Scientist: The target is an OmpA-like domain-containing protein from Leptospira, possibly just one domain of it: MVESVVYFQAGESKLEHQQILKLKEWMSPFLNQNLDSVLLVGSADRSGNLAKNRKLVKERIQNIRQVLLSLGIDSQVLQSESLEPIFGRTAEERKLFRSVGIKLSISE

The starting design is a 90-residue minibinder: DKKKKIIQLLKKLPKVKDFDDLKDFRDDLIDLLKDFIDDEEDKEELLDVLEEIFDQAVKKIEEKGDKDTLFMYFRMIKNVVKDYIKKEEQ

Predicted structure:
Amino acid sequence: MVESVVYFQAGESKLEHQQILKLKEWMSPFLNQNLDSVLLVGSADRSGNLAKNRKLVKERIQNIRQVLLSLGIDSQVLQSESLEPIFGRTAEERKLFRSVGIKLSISE
Amino acid sequence: DKKKKIIQLLKKLPKVKDFDDLKDFRDDLIDLLKDFIDDEEDKEELLDVLEEIFDQAVKKIEEKGDKDTLFMYFRMIKNVVKDYIKKEEQ
């Protein structure tokens, strides 16, 4: 099982340039393999407006998806899921919850 | 030593495959954390956030049979606990 996670700042869904480069670098060794699926799981901290947080989750997922498509990953293997926002009591927890997880399923 | 037991338990997360495994892991983790944490406010705050993460993970298993998102909940549990331990060491 191959997994990674991308973190976001409060209220943001954009990837910074260095995050895009690191995601592409991490993905590179898998582009020539038989990817059965690429699952994106988005999350947000629940501070503030719930509808806005749910929108942020979807935007974060979409931005990661676009980077993966730009690498030539077939849209048919890309899957996404949104988690319900989670209330973080500390800044560290909130940062942890502002994220998109990526899970690769690869055929032998 | 108590810290080592917690870290060792966290290494078992990849082996959690079903509802019974998840319940057993949650119970074990909560017991170890209650024994490890002296400050009552810290204990309450940490256990509250962990309980929410566990509750969401349980709902995904029970209502939809969807185990694919568990890796994200497990990463959150692991990192919340490890961040607390690291904070206490400093």

How does it sit?

Colleague: All the structures and outcomes here are predicted by computation, not measured. The binder uses its third and fourth helices. From helix 4, Phe71 and Met72 lie on the target's strands around Val41 and Gly101. Helix 3 follows the target loop carrying Ile86 and Arg89, and both helices meet the target's Phe97.

Scientist: What does the first step, Asp48Tyr with Phe71Leu, do?

Colleague: It ranks far lower than the start, which remains the current lead. Asp48 originally forms a salt bridge with the target's Arg89, while Phe71 spreads over the target's Glu3, Val41 and Gly101 through Lys103. The variant has no reliable placement, so its contacts are unknown.

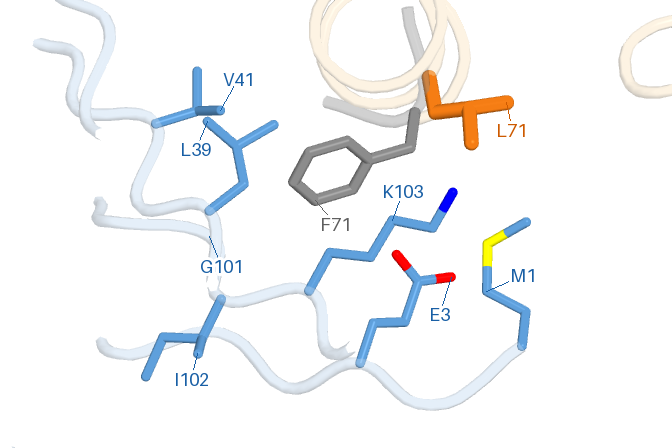
Phe71Leu near the target's Val41, Gly101 and Lys103, with the old side chain gray, the new one orange and target residues blue. Dashes in these pictures mark polar contacts in a single prediction; the text counts only contacts that most of the models share.

Scientist: And Met72Val with Met76Val?

Colleague: That pair ranks far lower. Val72 keeps the target's Val41 and Leu83 but loses Ser99 through Gly101, and Val76 keeps its Phe97 but loses Ile86. Valine is probably too short to span these surfaces from helix 4.

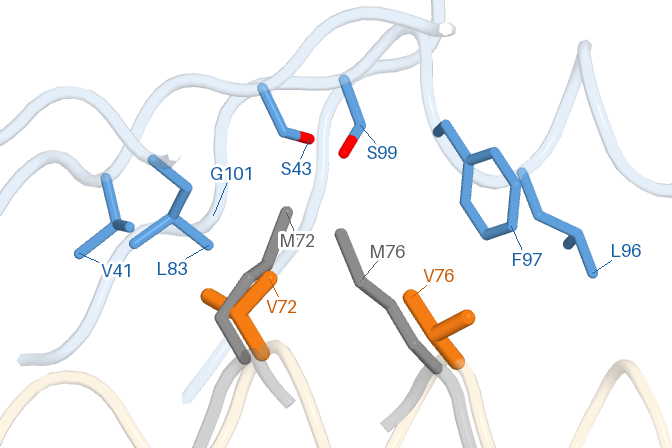
Met72Val and Met76Val beside the target's Val41, Leu83 and Phe97.

Scientist: How about Asp28Lys, Glu45Leu and Arg75Ile together?

Colleague: They rank higher, and all three enter the current lead. Position 28, on helix 2, has no lasting target contact either way. Leu45 and Ile75 keep their predecessors' partners, the target's Arg89 and Val5 respectively, and isoleucine plausibly suits that nonpolar valine better than arginine does. The binder's Asn79 also gains a hydrogen bond to the target's Tyr7, and Glu52 a salt bridge to Arg89. No single mutation can take the credit.

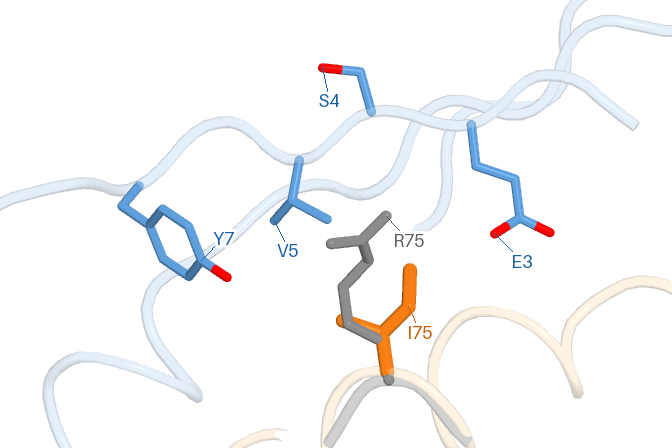
Arg75Ile beside the target's Val5 and Tyr7.

Scientist: What comes of Glu52Tyr, Tyr73Met and Met76Leu?

Colleague: The design ranks far lower than the current lead. Tyr52 gives up glutamate's salt bridges to the target's Arg46 and Arg89, and its hydrogen bond moves along the target backbone from Phe87 to Pro85. Met73 still meets the target's Leu83, while Leu76 loses its Ile86. Removing an acid between two arginines is a likely cost.

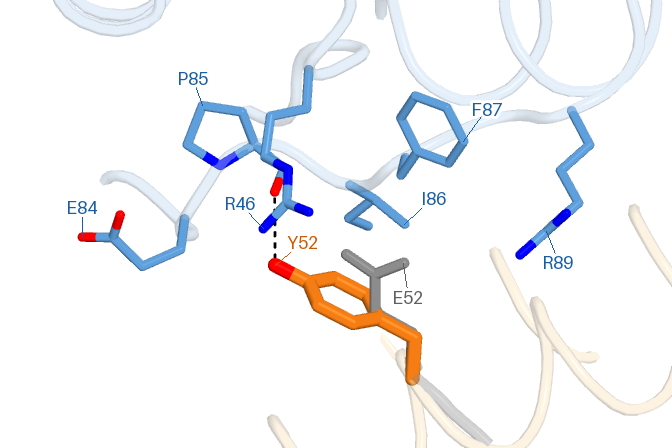
Glu52Tyr among the target's Arg46, Pro85 and Arg89.

Scientist: And Ile53Thr with Phe71Trp?

Colleague: This step ranks lower. Ile53 rests against the target's Ile86 and Phe97, which the smaller, more polar threonine only grazes. Trp71 retains all of phenylalanine's partners, so the contacts point more toward position 53, without isolating it.

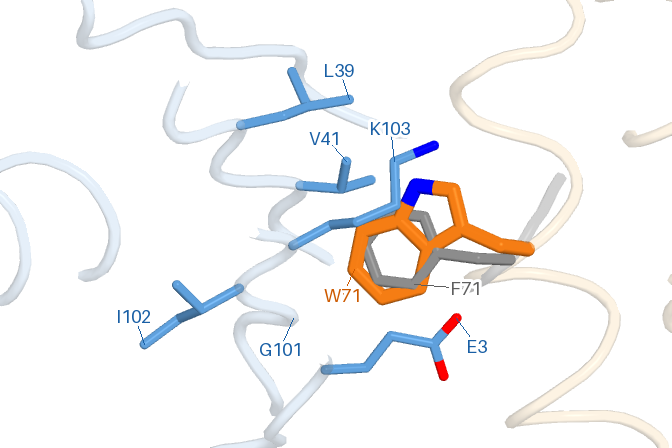
Phe71Trp by the target's Val41, Gly101 and Lys103.

Scientist: What happens with Ile53Lys and Met72Leu?

Colleague: They rank far lower, and no dependable bound arrangement emerges. Lysine would bring charge to the target's nonpolar Ile86 and Phe97, and branched leucine may fit the strands less well than flexible methionine.

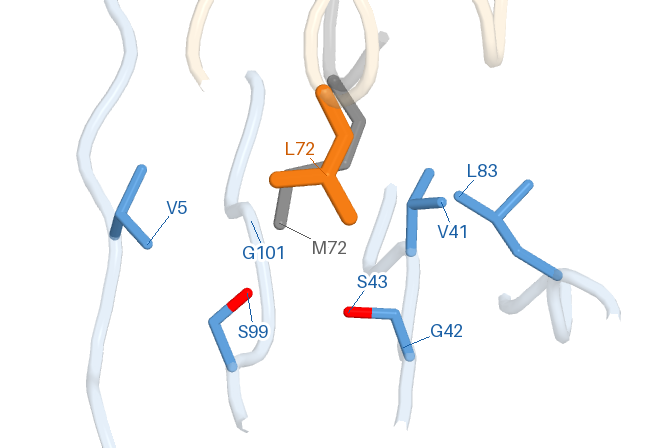
Met72Leu near the target's Val41, Leu83 and Ser99.

Scientist: Phe71Leu with Met72Lys?

Colleague: This also ranks far lower, with the binder's position uncertain. In the current lead, both residues cover the target's Val41 and Gly101. Shrinking one and charging the other presumably disrupts that shared nonpolar patch.

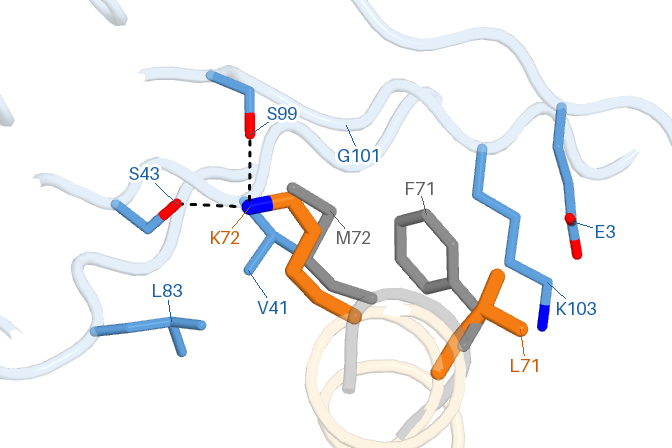
Met72Lys and Phe71Leu near the target's Val41, Leu83 and Gly101.

Scientist: How do Asp48Tyr and Val49Gln fare?

Colleague: They rank lower. Tyr48 still leans on the target's Arg89 but cannot form aspartate's salt bridge. Gln49 keeps the target's Glu93 and Phe97 and trades contact with Arg89 for a hydrogen bond to the Phe87 backbone. The binder's Glu52 loses its bridge to Arg89 too, so the new bond apparently cannot repay the lost charge pairing.

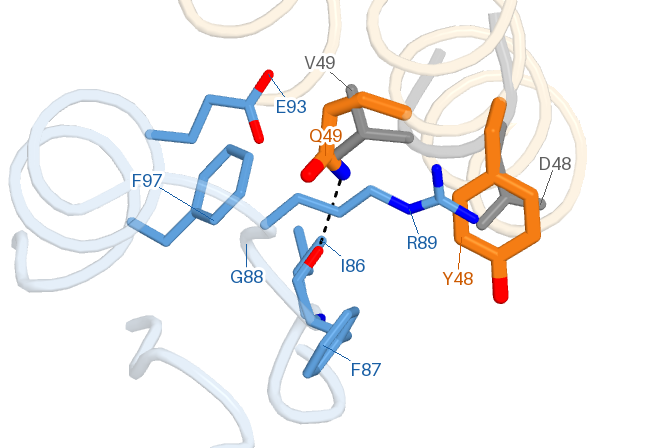
Val49Gln and Asp48Tyr beside the target's Phe87, Arg89 and Glu93.

Scientist: What about Phe71Leu with Asn79Leu?

Colleague: The result ranks far lower, and it cannot be placed on the target with confidence. Asn79 touches the target's Leu96 and hydrogen-bonds to its Tyr7, a bond leucine's side chain cannot make. Losing that bond, the ring at 71, or both could be responsible.

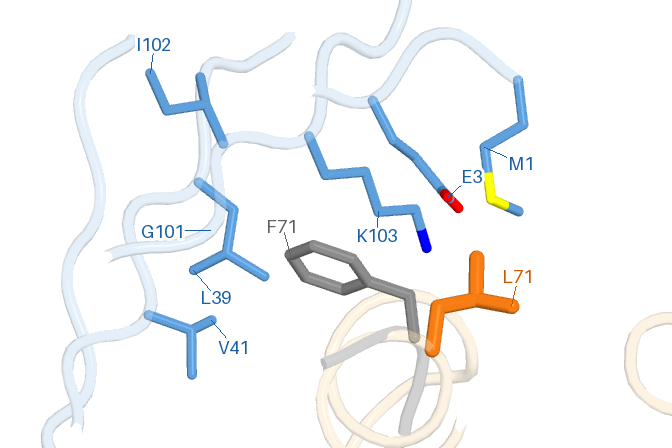
Phe71Leu, with the variant laid onto the earlier design's pose, near the target's Val41 and Lys103.

Scientist: And Glu52Asp with Asp83Leu?

Colleague: This pair ranks higher and joins the current lead. Asp52 keeps only the salt bridge to the target's Arg89, while the binder's Asp48 loses its own. On helix 4, Asp83 hardly reaches the target's Glu92 and Leu96, whereas leucine settles against Glu92, and the binder's Tyr84 gains a hydrogen bond to the target's Glu93. Removing an acid near two glutamates may ease repulsion, though the mutations are not separated.

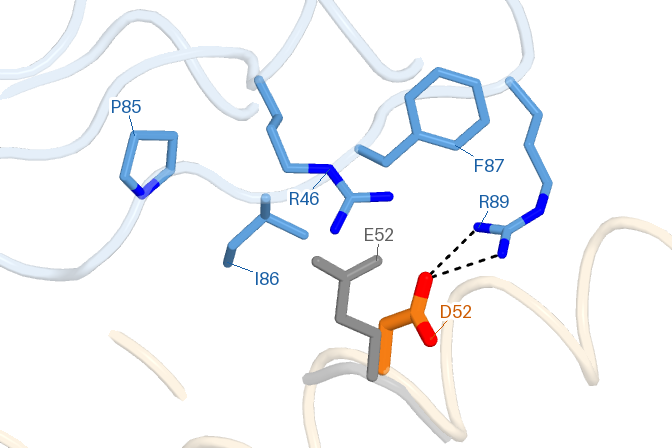
Glu52Asp among the target's Arg46, Ile86 and Arg89.

Scientist: What do Thr69Leu and Val80Leu do?

Colleague: Together they rank lower. Leu69 meets the target's Val41, Glu81 and Leu83, just as threonine does, and Leu80 adds its Glu93 and Leu96 to Phe97. The binder's Gln56 and Tyr84 lose some packing, but the contacts do not clearly explain the drop.

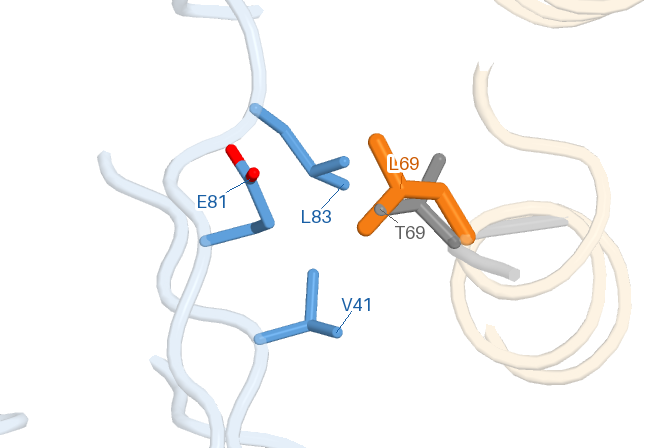
Thr69Leu beside the target's Val41, Glu81 and Leu83.

Scientist: Phe71Leu with Ile75Thr?

Colleague: That ranks far lower. Of phenylalanine's broad footprint, Leu71 retains only the target's Lys103. Thr75 leaves the target's Val5 and merely brushes Glu3. Both mutations uncover the strands, which probably accounts for the fall.

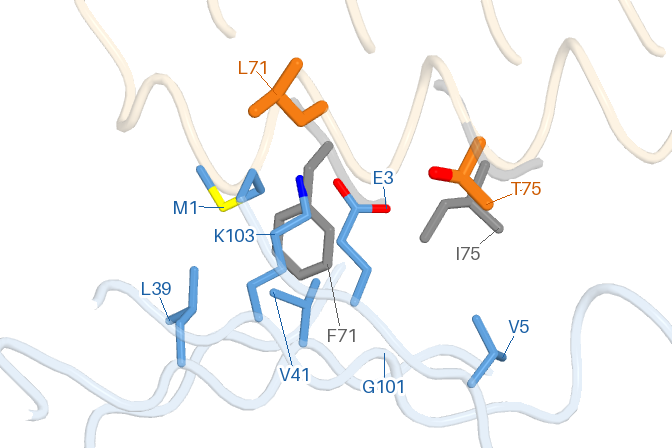
Phe71Leu and Ile75Thr near the target's Glu3, Val5 and Lys103.

Scientist: Where does Asp52Leu with Tyr84Val land?

Colleague: Far lower than the current lead. Leu52 forfeits the salt bridge to the target's Arg89 and only skims its Ile86 and Phe87. Val84 loses tyrosine's hydrogen bond and packing with the target's Glu93. Both seem to surrender polar interactions for almost no packing in return.

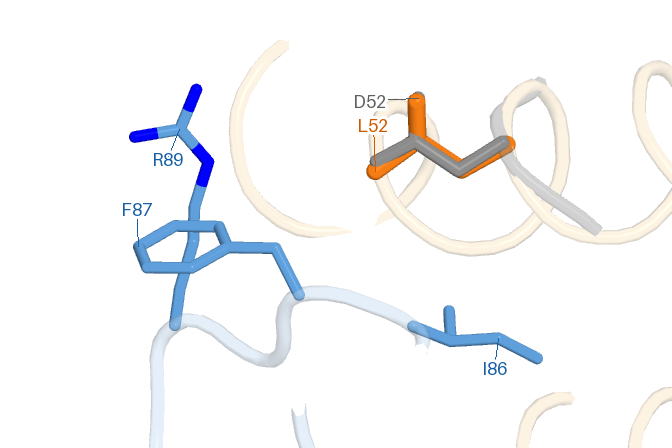
Asp52Leu by the target's Ile86, Phe87 and Arg89.

Scientist: How about Gln56Arg with Met76Gln?

Colleague: The design ranks higher, so both mutations carry forward. Like glutamine, Arg56 touches the target's Ile86 and hydrogen-bonds to its Pro85 backbone, but it also bonds to the backbone of Glu84. Gln76 keeps the target's Phe97, leaves Ile86 and gains a hydrogen bond to Ser43. Glutamine may suit this spot because it has roughly methionine's reach plus a polar tip, which valine and leucine lack.

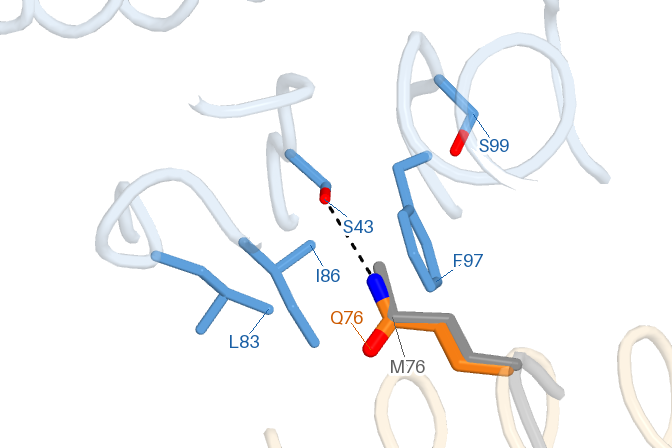
Met76Gln among the target's Ser43, Ile86 and Phe97.

Scientist: And Asp48Glu with Arg56Gln?

Colleague: This step ranks lower. Glu48 preserves the salt bridge to the target's Arg89 and adds packing there. Gln56 holds the target's Pro85 backbone but loses Glu84 and Ileu-free contact with Ile86 is gone as well. That suggests arginine contributes at 56, although position 48 changes too.

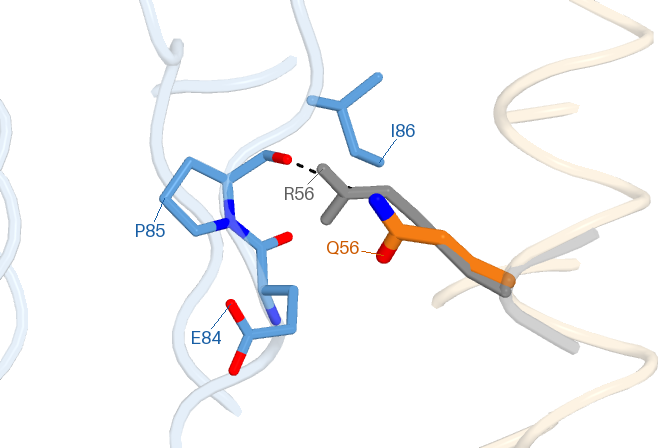
Arg56Gln along the target's Glu84, Pro85 and Ile86.

Scientist: What follows from Lys60Gln and Thr69Val?

Colleague: They rank about level, and the current lead stays. Gln60 loses lysine's salt bridge to the target's Glu81, but the binder's Lys64 takes it over, perhaps compensating. Val69, similar in shape to threonine, keeps the target's Val41 and Glu81.

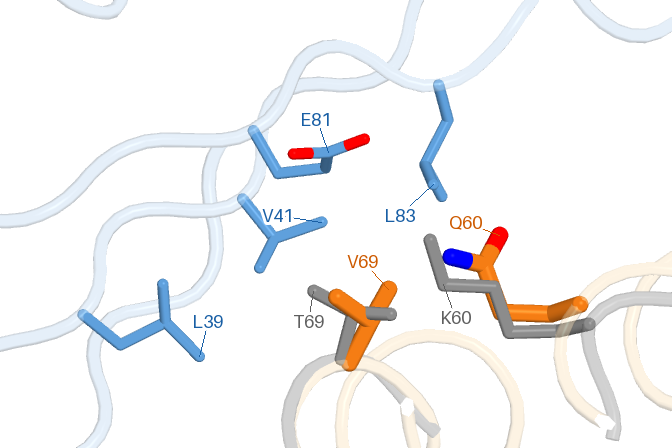
Thr69Val and Lys60Gln near the target's Val41, Glu81 and Leu83.

Scientist: Asp52Val with Arg56Trp?

Colleague: The pair ranks far lower. Asp52 now rests on the target's Ile86, which valine scarcely reaches. Trp56 lies against the target's Glu84 without arginine's backbone hydrogen bonds or its contact with Ile86. This loop appears to want polar partners at these positions.

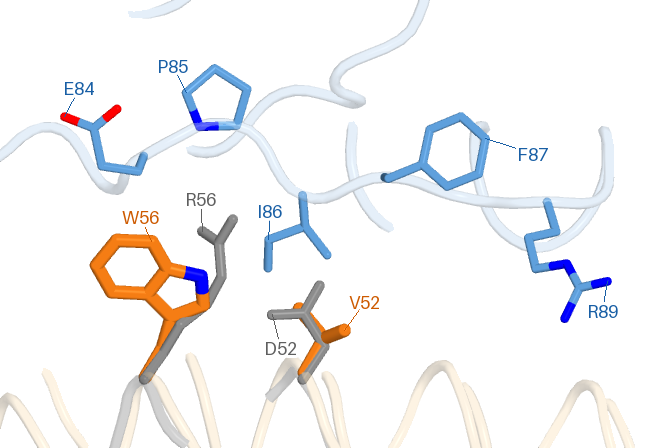
Arg56Trp and Asp52Val along the target's Glu84, Pro85 and Ile86.

Scientist: And Met72Ser with Tyr84His?

Colleague: It ranks far lower. Ser72 reaches only the target's Val41, losing its Leu83 and Ser99 through Gly101. His84 keeps the hydrogen bond to the target's Glu93 but not the packing. The lost methionine is the likelier cause, in line with the other replacements at 72.

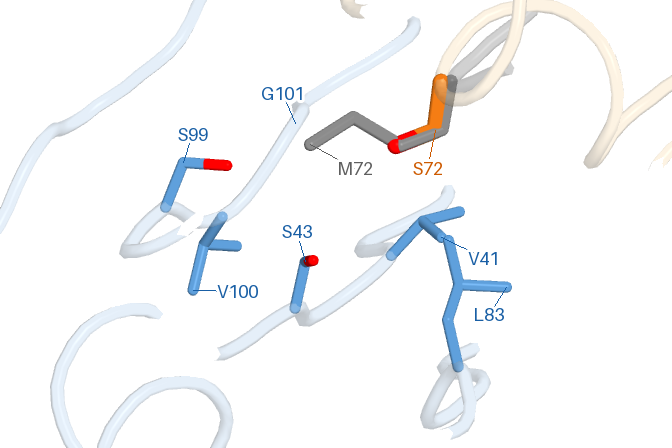
Met72Ser near the target's Val41, Leu83 and Gly101.

Scientist: Which design is best overall?

Colleague: The one combining Asp28Lys, Glu45Leu, Glu52Asp, Gln56Arg, Arg75Ile, Met76Gln and Asp83Leu. It ranks far higher than the start, and its interface is predicted with confidence. Its sequence is: DKKKKIIQLLKKLPKVKDFDDLKDFRDKLIDLLKDFIDDEEDKELLLDVLEDIFDRAVKKIEEKGDKDTLFMYFIQIKNVVKLYIKKEEQ

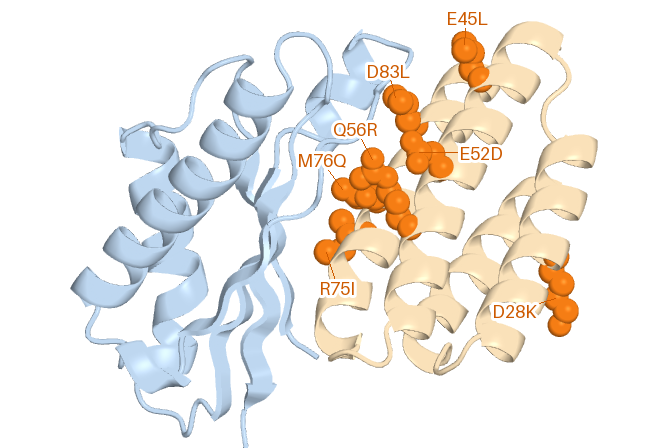
The whole final complex, with the target pale blue, the binder pale orange and side chains that differ from the start as orange spheres.

Scientist: So what does this target want from a binder?

Colleague: The mutations come in groups, so each preference is an inference. Over the target's strands, the predictions favor broad nonpolar cover from helix 4: phenylalanine at 71, methionine at 72 and isoleucine at 75. They also favor keeping the binder's nonpolar Val49, Ile53 and Val80 around the target's Phe97, with leucine at binder position 83 facing the acidic target helix.

Around that packing, they favor well-matched polar groups. These are aspartates at 48 and 52 near the target's Arg89, arginine at 56 for the loop backbone, and hydrogen bonds from the binder's Gln76, Asn79 and Tyr84 to the target's Ser43, Tyr7 and Glu93 respectively. They disfavor leucine at 71, replacing methionine at 72, polar or charged residues at 53, and trading those acids and hydrogen-bonding side chains for hydrophobic ones.